# Reading a Binding Site, One Mutation at a Time

A tryptophan stands out on the surface we are trying to grip. It shares that surface with helices rich in charged and polar side chains, so a binder here has to satisfy a greasy aromatic ring and a crowd of charges together. The target is a DUF2442 domain-containing protein from bacteria, and the binder is a nanobody. All the structures and binding outcomes below are computed, not measured, and any of them may be mistaken.

Target sequence: MNKKHFRINSVEPLPDYKLRISFADETTFELSLAEWIKTSRALSPLKDPELFAKARVGFAGASVEWVQDELDLAADNLRNLAVEQAGGIGHERIRNWLHETGLTLNQAADALGISRRMLIYYRDGEKPVPRHIWLACLGWEATRPKDPKLLPERIPSVQEYAAIHQS

Starting nanobody sequence: QVQLVESGGGLVRTGGSLRLSCAASGSIFLNFDWKWYRQAPGLQREWIATIPFYGSIRYASSVEGRFTGSRENEETVYLYLNNLEPEDTAVYYCEVWNSFSGDGYWGQGTQVTVSS

Here is the predicted structure of the unmutated complex.
Amino acid sequence: MNKKHFRINSVEPLPDYKLRISFADETTFELSLAEWIKTSRALSPLKDPELFAKARVGFAGASVEWVQDELDLAADNLRNLAVEQAGGIGHERIRNWLHETGLTLNQAADALGISRRMLIYYRDGEKPVPRHIWLACLGWEATRPKDPKLLPERIPSVQEYAAIHQS
Amino acid sequence: QVQLVESGGGLVRTGGSLRLSCAASGSIFLNFDWKWYRQAPGLQREWIATIPFYGSIRYASSVEGRFTGSRENEETVYLYLNNLEPEDTAVYYCEVWNSFSGDGYWGQGTQVTVSS
Repeated sequence: MNKKHFRINSVEPLPDYKLRISFADETTFELSLAEWIKTSRALSPLKDPELFAKARVGFAGASVEWVQDELDLAADNLRNLAVEQAGGIGHERIRNWLHETGLTLNQAADALGISRRMLIYYRDGEKPVPRHIWLACLGWEATRPKDPKLLPERIPSVQEYAAIHQS
Repeated sequence: QVQLVESGGGLVRTGGSLRLSCAASGSIFLNFDWKWYRQAPGLQREWIATIPFYGSIRYASSVEGRFTGSRENEETVYLYLNNLEPEDTAVYYCEVWNSFSGDGYWGQGTQVTVSS
């Protein structure tokens, strides 16, 4: 729990179910909880603006908390949401992809053509997930190679590629 | 203890449609993603859709445009199967999974059979 990118330094509640959050890695994000509050029964008390305004940094910066031990959100989930709402690719996409494919870390690293260490950095949110890495995850899912170490069975010709991407 | 129950499977002709349901009992799944998988006889389990707690629903390329997921509430999700083909014949499984903790729970599956 000492990772700077998952340690919250400050939280400021804003109108319309938004938070401004600063992390120990010197990043600051503005994020919206509106959809989470709308869709989660557990978070529905946060519809009350007086309660929402009581947002505080939890113990050791590990959460944003509104009601001690009853209503909080973990820093890593908030970091992922903030990265995604800012247009980036959150680390949870990599965690989900690994789980959905069932690949081991070694198999996944081989499939993506990266080191196991780099894959762990992406999975754990320590480094930003590059667009090309996420596209490779999607490409692997779309082709589902029989051997995870192999490239797709066939690389499309230029003409075939153009036809696939024409809508 | 958490239990998931899939329902809505059955026999349908090629081109037909079904709605699968997955319902949870026992616990609220705050921050859990809901996932659909299928397994045809003799094949490995295939991921087909994720209905996340946050963000847009994602689909496997093999079913995108034909299958649609939705969340009714924290305890129930649906998967609408449209334009079914014999190759879609499989047992369909639901999972709830928390990416932070790695905790996951599976249903028992519901059979979908598509006849030509």

Residues are numbered sequentially along each chain shown, so the nanobody numbers may differ from standard antibody schemes.

That tryptophan is the target's Trp36. In the starting model, the binder's Phe53 and Tyr54, both in CDR2, rest against it. Nearby, the binder's Lys35 (CDR1) and Arg58 (CDR2) form salt bridges with the target's Glu100, while Glu95 and Trp97 in CDR3 meet the target's His99. On the framework, the binder's Glu74 and Glu75 reach the target's Arg41.

Each candidate below is compared with the parent, meaning the best design so far. Try guessing before you read each answer.

## 1. Lysine 35 to serine

Does lysine 35 to serine hurt the binder's binding?

Prediction: Yes, it hurts binding, and by a large margin. The parent is kept. In the parent, Lys35 hydrogen-bonds to the target's Asn96, packs against His99 and Glu100, and forms a salt bridge with Glu100. With Ser35, the model finds no reliable placement for the binder. A likely reason is that serine is short and uncharged, so it cannot replace the salt bridge.

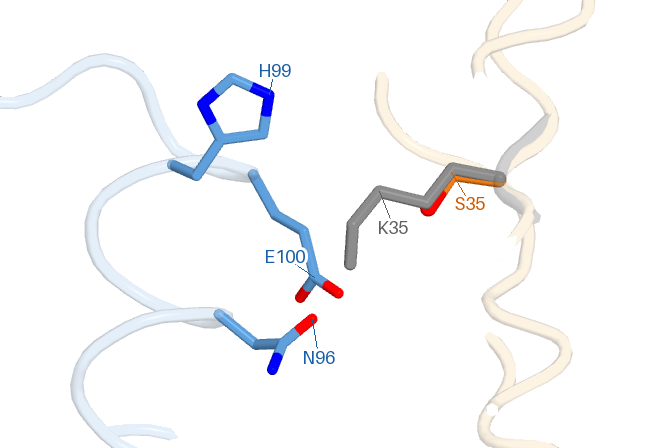
Lysine 35 to serine, with the old side chain in gray, the new one in orange and the target's Asn96, His99 and Glu100 in blue; the variant is laid onto the parent's pose. Each close-up shows one of several predicted models, with close polar atoms joined by dashes; only those that persist from model to model count as bonds in the text.

## 2. Glutamate 95 to glycine, with serine 99 to proline

Does a candidate with glutamate 95 to glycine and serine 99 to proline lose or gain affinity relative to the parent? I'd be very thankful for a guess.

Prediction: It loses affinity, heavily, and the parent stands. Both positions are in CDR3. Glu95 hydrogen-bonds to the target's His99 and packs on it, whereas Ser99 only grazes Glu92, Arg95 and Asn96. The modelled complex loses its definite arrangement. Glycine has no side chain with which to reach His99, which may contribute, but the pair does not show how much proline matters.

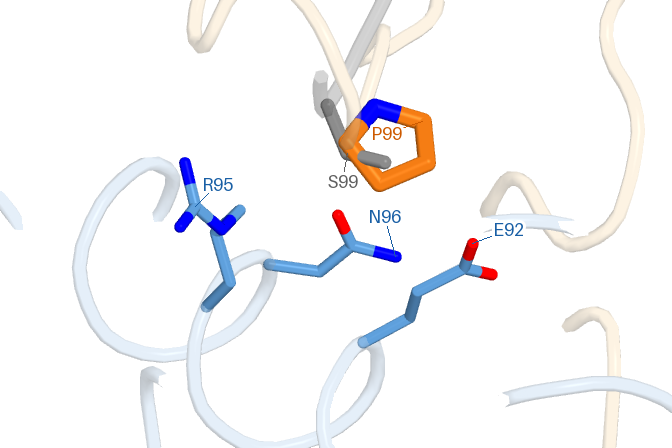
Serine 99 to proline, beside the target's Glu92, Arg95 and Asn96.

## 3. Asparagine 31 to glutamate, with serine 99 to proline

What happens to binding of the target when the binder carries asparagine 31 to glutamate and serine 99 to proline?

Prediction: Binding probably deteriorates, again by a lot, so the parent is unchanged. Asn31, in CDR1, makes only slight contact with the target's Asn77, and Ser99 is no more than a light neighbor of Glu92, Arg95 and Asn96. Neither new side chain can be placed with confidence. Such slight contacts do not explain so large a predicted drop. Pro99 is common to this pair and the previous one, which is suggestive but not proof.

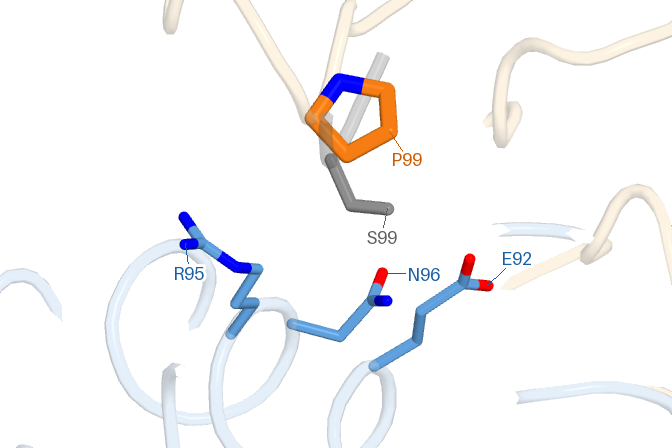
Serine 99 to proline, laid onto the parent's pose, with the target's Glu92, Arg95 and Asn96.

## 4. Phenylalanine 53 to isoleucine, with arginine 58 to lysine

Is the interaction with the target likely to be reinforced by phenylalanine 53 to isoleucine together with arginine 58 to lysine?

Prediction: No, likely undermined, and severely. The parent remains. Phe53 packs on the target's Trp36 and Ser40, and Arg58 forms a salt bridge with Glu100. The new pair leaves the model without a dependable pose. Lysine keeps the positive charge, so lost charge is not an obvious culprit; isoleucine's lack of an aromatic ring to set against Trp36 may matter more.

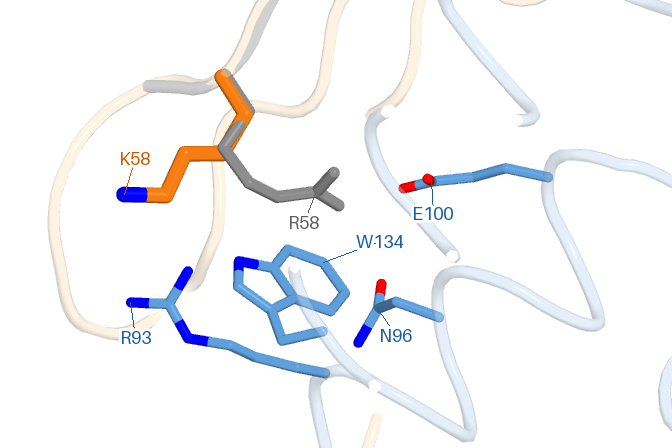
Arginine 58 to lysine, laid onto the parent's pose, near the target's Arg93, Asn96, Glu100 and Trp134.

## 5. Leucine 30 to tyrosine, with serine 99 to asparagine

If leucine 30 to tyrosine and serine 99 to asparagine were the only differences from the parent, would binding remain the same?

Prediction: No, it would decrease, plainly though not drastically. The parent is kept. Leu30, in CDR1, packs on the target's Ala42 and Leu43; Tyr30 packs on Leu43 and Leu73 instead. Asn99 packs on Glu92, hydrogen-bonds to Asn96, and makes a backbone hydrogen bond to Arg95. The binder's Tyr37 also gains a hydrogen bond to His99. Against that, Trp97 loses its packing on Asn96 and its hydrogen bond to His99, and Ser61 loses a backbone hydrogen bond to Glu141. The contacts pull both ways and do not settle the reason.

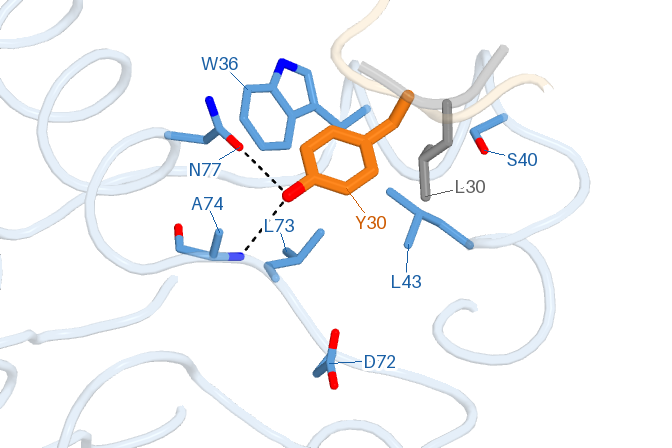
Leucine 30 to tyrosine, with the target's Trp36, Leu43, Leu73 and Asn77 among the residues drawn.

## 6. Phenylalanine 53 to glutamate, with tyrosine 54 to tryptophan

Does the combination of phenylalanine 53 to glutamate and tyrosine 54 to tryptophan hurt the binder's binding?

Prediction: Yes, it hurts binding badly, and the parent stays. Both original side chains pack on the target's Trp36, with Phe53 also touching Ser40. No trustworthy pose emerges for the new pair. Glutamate puts a negative charge where a greasy ring had been, a probable mismatch with Trp36. Tryptophan 54 is still aromatic, but its own effect is hidden by the pairing.

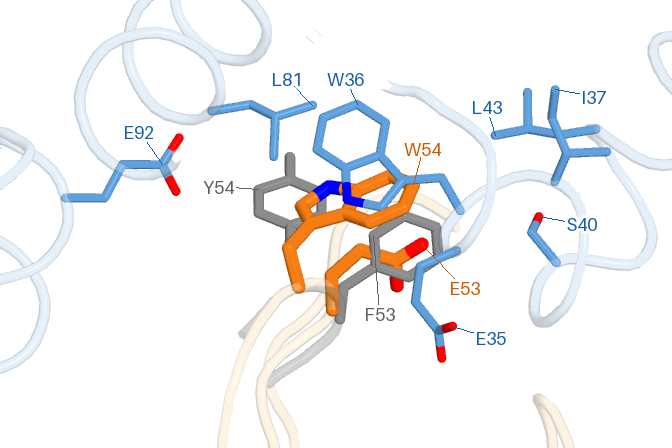
Tyrosine 54 to tryptophan and phenylalanine 53 to glutamate, laid onto the parent's pose, around the target's Glu35, Trp36 and Ser40.

## 7. Leucine 30 to isoleucine, with lysine 35 to arginine

Would a candidate with leucine 30 to isoleucine and lysine 35 to arginine lose or gain affinity relative to the parent? I'd be grateful for your view.

Prediction: Neither gain nor loss worth noting, so the mutations are not carried forward. Arg35 preserves everything Lys35 did: the hydrogen bond to the target's Asn96, the packing on His99 and Glu100, and the salt bridge with Glu100. That fits arginine's matching positive charge. Ile30 loses steady contact with Ala42 and Leu43. Elsewhere, Tyr54 gains packing on Leu73, while Phe53 and Glu74 each lose a contact with Ser40, and Ser61 loses its backbone hydrogen bond to Glu141.

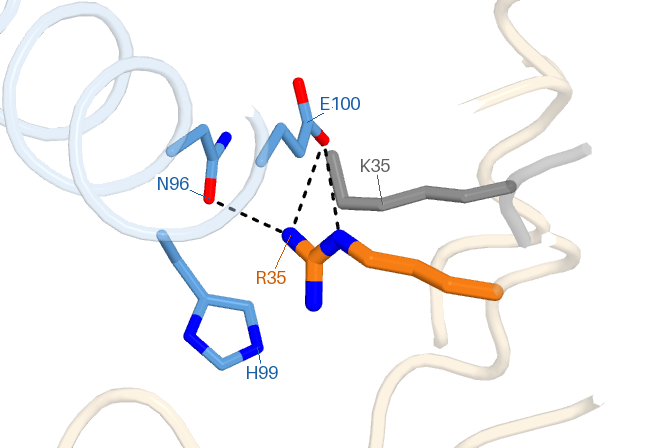
Lysine 35 to arginine, facing the target's Asn96, His99 and Glu100.

## 8. Phenylalanine 53 to leucine, with arginine 58 to histidine

What happens to binding when the binder carries phenylalanine 53 to leucine and arginine 58 to histidine?

Prediction: Binding probably deteriorates, by a large amount, and the parent survives. The parent's Phe53 lies against the target's Trp36 and Ser40, and its Arg58 pairs with Glu100. With both replaced, the predicted interface has no settled form. Leucine is greasy but not aromatic, so, as with isoleucine, a missing ring may be part of the problem. Histidine is also a less dependable positive charge than arginine, and the two effects cannot be separated.

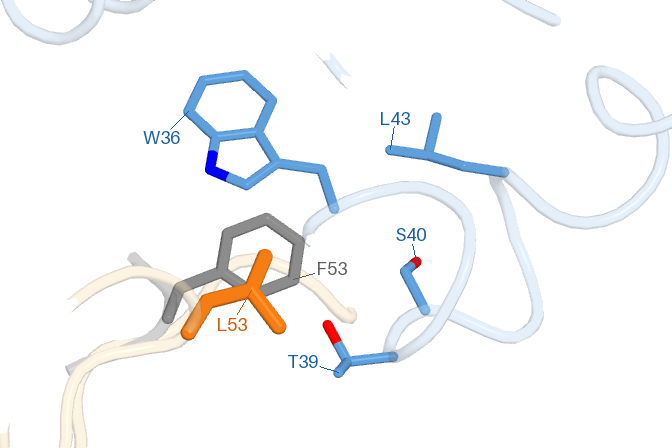
Phenylalanine 53 to leucine, laid onto the parent's pose, with the target's Trp36, Thr39, Ser40 and Leu43.

## 9. Lysine 35 to asparagine, with arginine 58 to serine

Is the interaction with the target likely to be reinforced by lysine 35 to asparagine and arginine 58 to serine?

Prediction: No, likely undermined, and strongly. The parent is retained. Lys35 and Arg58 both form salt bridges with the target's Glu100, and Lys35 also hydrogen-bonds to Asn96. Once they are replaced, the model cannot commit to a pose. Asparagine and serine are both neutral, so the likeliest explanation is that Glu100 loses both of its charged partners.

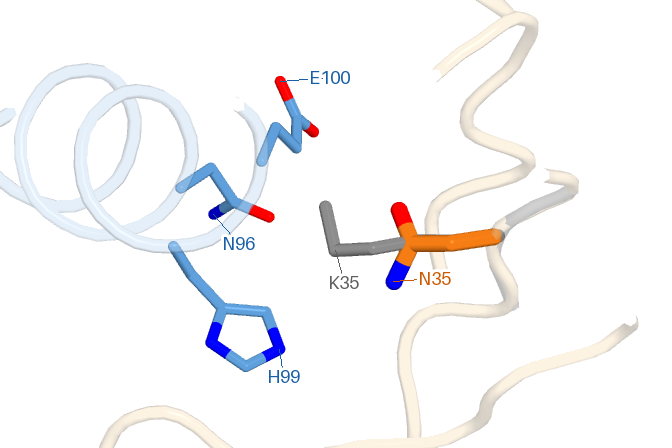
Lysine 35 to asparagine, laid onto the parent's pose, with the target's Asn96, His99 and Glu100.

## 10. Asparagine 31 to lysine, with phenylalanine 100 to serine

If asparagine 31 to lysine and phenylalanine 100 to serine were the only differences from the parent, would binding remain the same?

Prediction: No, it would increase, by a clear step. This candidate becomes the parent, carrying Lys31 and Ser100. Asn31 had barely met the target's Asn77; Lys31 packs on Trp36 and Asn77 and forms a salt bridge with Glu92. In CDR3, Phe100 had packed on Asp76. Ser100 now packs on Asp76, Asn77 and Glu92, and hydrogen-bonds to His91, Glu92 and the backbones of Asp76 and Asn77. Its own backbone hydrogen-bonds to His91 and Arg95.

Tyr37, Trp97 and Ser99 gain hydrogen bonds to His99, Asn96 and Glu92 respectively. Some packing on Glu100 and Glu141 is lost, along with Ser61's backbone hydrogen bond to Glu141. Small, polar serine probably suits this polar patch better than phenylalanine, though Lys31 may share the credit.

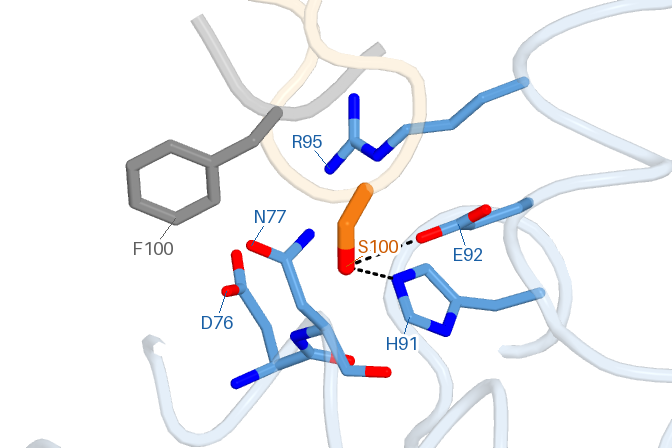
Phenylalanine 100 to serine, among the target's Asp76, Asn77, His91, Glu92 and Arg95.

## 11. Tryptophan 97 to tyrosine

Does tryptophan 97 to tyrosine hurt the binder's binding?

Prediction: No, it helps, by a clear step, and Tyr97 joins the parent. Trp97 hydrogen-bonds to the target's Asn96 and packs on His99. Tyr97 keeps the packing on His99, as might be expected of another aromatic ring, but loses the hydrogen bond. Ser100 gains one to Asn77. This mutation stands alone, so the predicted gain is its own, yet the contacts do not really explain it.

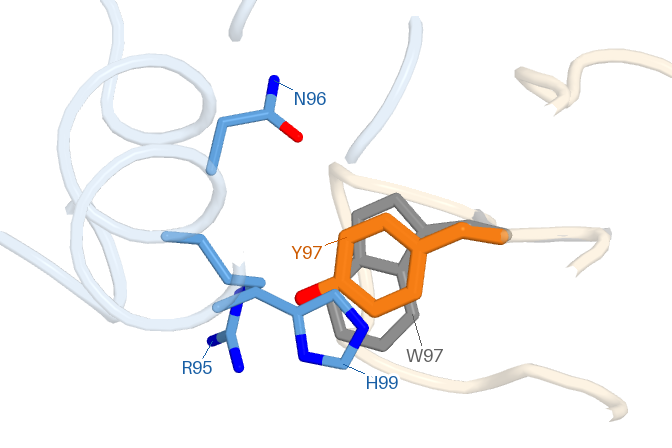
Tryptophan 97 to tyrosine, beside the target's Arg95, Asn96 and His99.

## 12. Aspartate 33 to methionine, with tyrosine 54 to leucine

Does a candidate with aspartate 33 to methionine and tyrosine 54 to leucine lose or gain affinity relative to the parent? Guesses are very welcome.

Prediction: It loses affinity, by a large margin, and the parent holds. Here the model does offer a pose. Met33, like Asp33 in CDR1, makes only a passing contact with the target's Asn96. Tyr54 had packed on Trp36 and Thr39, while Leu54 only brushes Glu35 and Thr39. Leu30 also loses its packing on Leu73, and Ser99 gains a backbone hydrogen bond to Arg95. Losing an aromatic ring beside Trp36 is a plausible cause, but not an isolated one.

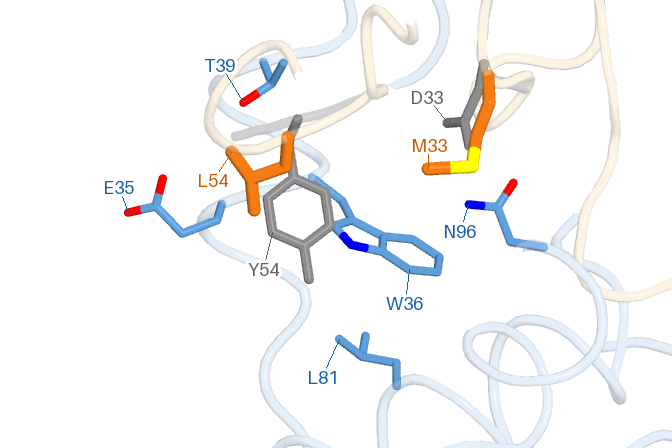
Tyrosine 54 to leucine and aspartate 33 to methionine, with the target's Glu35, Trp36, Thr39 and Asn96 among the residues drawn.

## 13. Phenylalanine 53 to tryptophan, with arginine 58 to asparagine

What happens to binding of the target when the binder carries phenylalanine 53 to tryptophan and arginine 58 to asparagine?

Prediction: Binding probably deteriorates, clearly but less than in the worst cases. The parent is kept. Trp53 still packs on the target's Trp36 but gives up Ser40. Asn58 has no lasting contact where Arg58 had a salt bridge with Glu100; being neutral, it cannot restore that pairing, which may explain part of the loss. Elsewhere, Glu74 gains a salt bridge with Arg41, and Ser99 trades its hydrogen bond to Glu92 for packing on Asn96 and a backbone hydrogen bond to Arg95.

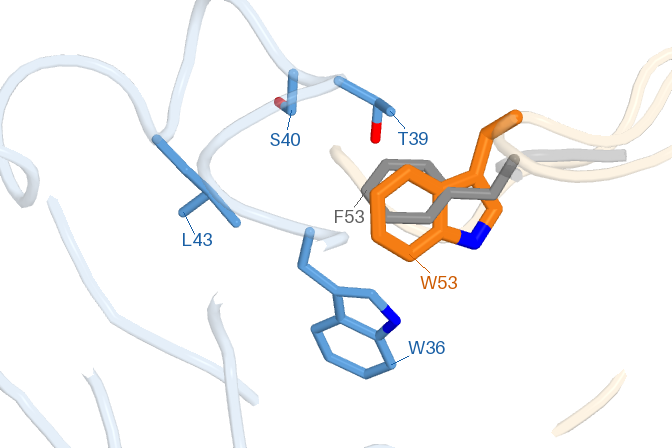
Phenylalanine 53 to tryptophan, with the target's Trp36, Thr39, Ser40 and Leu43.

## 14. Leucine 30 to phenylalanine, with tyrosine 97 to leucine

Is the interaction with the target likely to be reinforced by leucine 30 to phenylalanine and tyrosine 97 to leucine?

Prediction: No, likely undermined, and deeply. The parent is unchanged. Leu30 packs on the target's Ala42, Leu43 and Leu73, and Tyr97 on His99. The pair leaves no pose worth trusting. Leucine 97 lacks the aromatic ring that both tryptophan and tyrosine offered to His99, a possible reason, though Phe30 could be equally to blame.

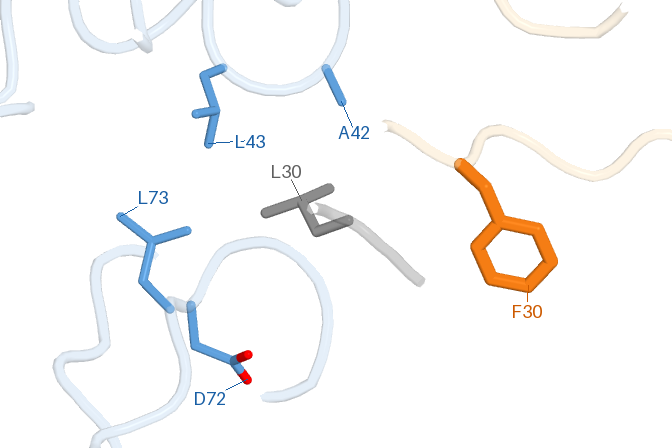
Leucine 30 to phenylalanine, laid onto the parent's pose, near the target's Ala42, Leu43, Asp72 and Leu73.

## 15. Glutamate 95 to tyrosine, with glycine 102 to tyrosine

If glutamate 95 to tyrosine and glycine 102 to tyrosine were the only differences from the parent, would binding remain the same?

Prediction: No, it would decrease, sharply, and the parent stays in place. Glu95 hydrogen-bonds to the target's His99 and packs on it; Gly102, also in CDR3, merely skims Arg95. The model reaches no firm answer on how the altered loop would sit. Tyrosine lacks glutamate's negative charge, which may weaken the match to His99, but a bulky ring in place of Gly102 could matter as well.

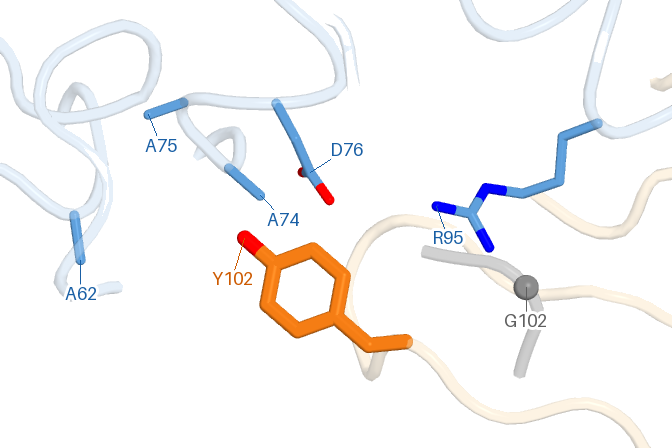
Glycine 102 to tyrosine, laid onto the parent's pose, with the target's Ala74, Ala75, Asp76 and Arg95 among the residues drawn.

## 16. Leucine 30 to isoleucine, with aspartate 33 to tyrosine

Does pairing leucine 30 to isoleucine with aspartate 33 to tyrosine hurt the binder's binding?

Prediction: No, it helps, by a clear step, and both mutations enter the parent. Leu30 had packed on the target's Ala42, Leu43 and Leu73; Ile30 packs on Trp36 and Asn77. Asp33 had hardly met Asn96, whereas Tyr33 packs on Asn96 and Glu92 and hydrogen-bonds to Glu92. Ser27 gains a hydrogen bond to Arg41, Phe29 packs on Ala42, and Trp47 packs on Glu141. Lys31 pays for this, losing its contacts with Trp36 and Asn77 and its salt bridge with Glu92. Replacing a negative charge near Glu92 with a neutral side chain that can hydrogen-bond is a reasonable explanation, though Ile30 may contribute.

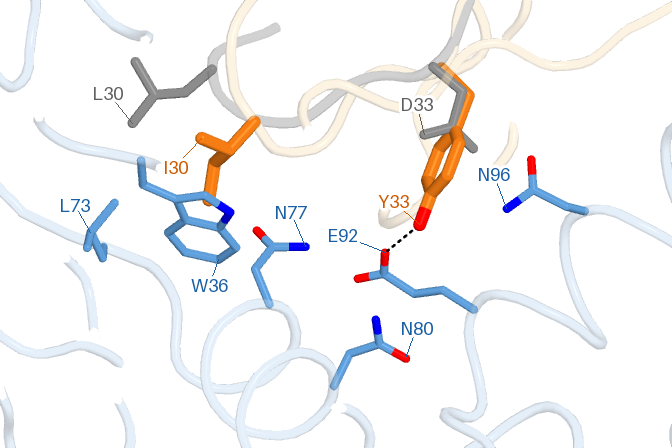
Leucine 30 to isoleucine and aspartate 33 to tyrosine, with the old binder laid onto the new pose, near the target's Trp36, Asn77, Glu92 and Asn96.

## 17. Isoleucine 30 to glutamine, with tyrosine 33 to methionine

Does a candidate with isoleucine 30 to glutamine and tyrosine 33 to methionine lose or gain affinity relative to the parent? I'd be thankful for one more guess.

Prediction: It loses affinity, by a large margin, so the parent stands. Ile30 packs on the target's Trp36 and Asn77, while Tyr33 hydrogen-bonds to Glu92 and packs on Glu92 and Asn96. With both gone, the model gives no clear view of the interface. Methionine lacks tyrosine's hydroxyl group, so the hydrogen bond to Glu92 probably goes; what glutamine does by itself remains unknown.

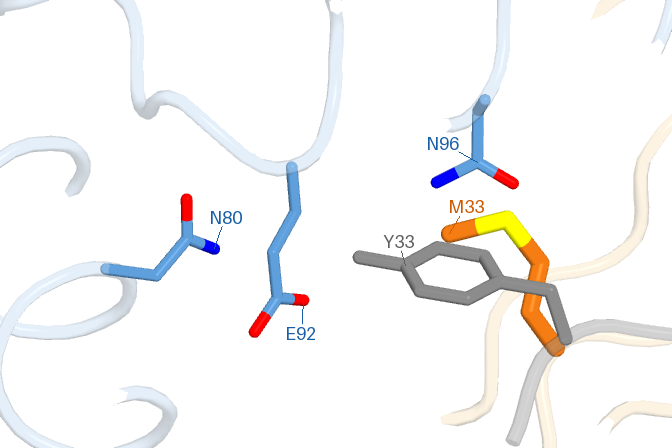
Tyrosine 33 to methionine, laid onto the parent's pose, with the target's Asn80, Glu92 and Asn96.

## The best design

The overall best is the candidate with Ile30 and Tyr33, built on the earlier Lys31, Ser100 and Tyr97. It is predicted to bind far better than the starting nanobody, with a confident modelled interface.

Final nanobody sequence: QVQLVESGGGLVRTGGSLRLSCAASGSIFIKFYWKWYRQAPGLQREWIATIPFYGSIRYASSVEGRFTGSRENEETVYLYLNNLEPEDTAVYYCEVYNSSSGDGYWGQGTQVTVSS

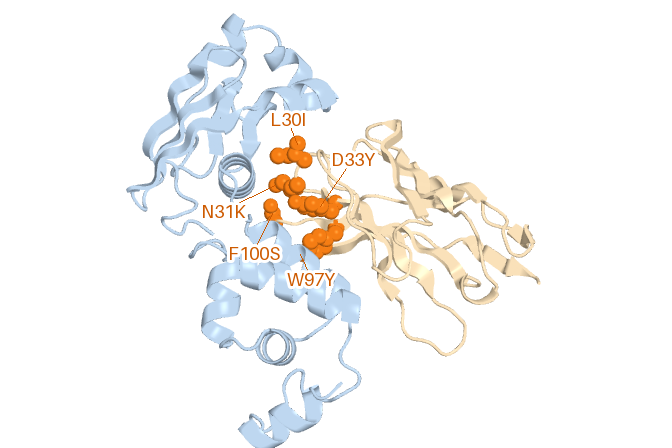
The whole final complex, with the target in pale blue, the binder in pale orange and the side chains that differ from the start as orange spheres.

## What this target wants from a binder

The predictions favor a positive charge at binder position 35, facing the target's Glu100 and Asn96. Arginine held level there alongside Ile30, while neutral serine failed alone and asparagine failed in a pair. Arg58 also looks worth keeping: lysine, histidine, serine and asparagine all appeared in losing pairs, though none was tested alone.

Against Trp36, they favor aromatic side chains, with Phe53 and Tyr54 the safest choices. Every replacement at either position lost, tryptophan included, but always in company. Position 30 suits isoleucine when Tyr33 is present; tyrosine, phenylalanine and glutamine there all came in losing pairs.

In CDR3, Glu95 and an aromatic residue at 97 serve His99, and tyrosine at 97 has the clearest support because it was tested alone. Small, polar Ser100 fits the patch around Asp76 and Asn77, although it arrived with Lys31. Tyr33 suits Glu92 and Asn96, whereas methionine there twice joined a losing pair.

What to avoid, on these predictions, is stripping the positive charges that face Glu100, placing a negative charge against Trp36, or putting proline at position 99, with the last two resting on paired mutations only.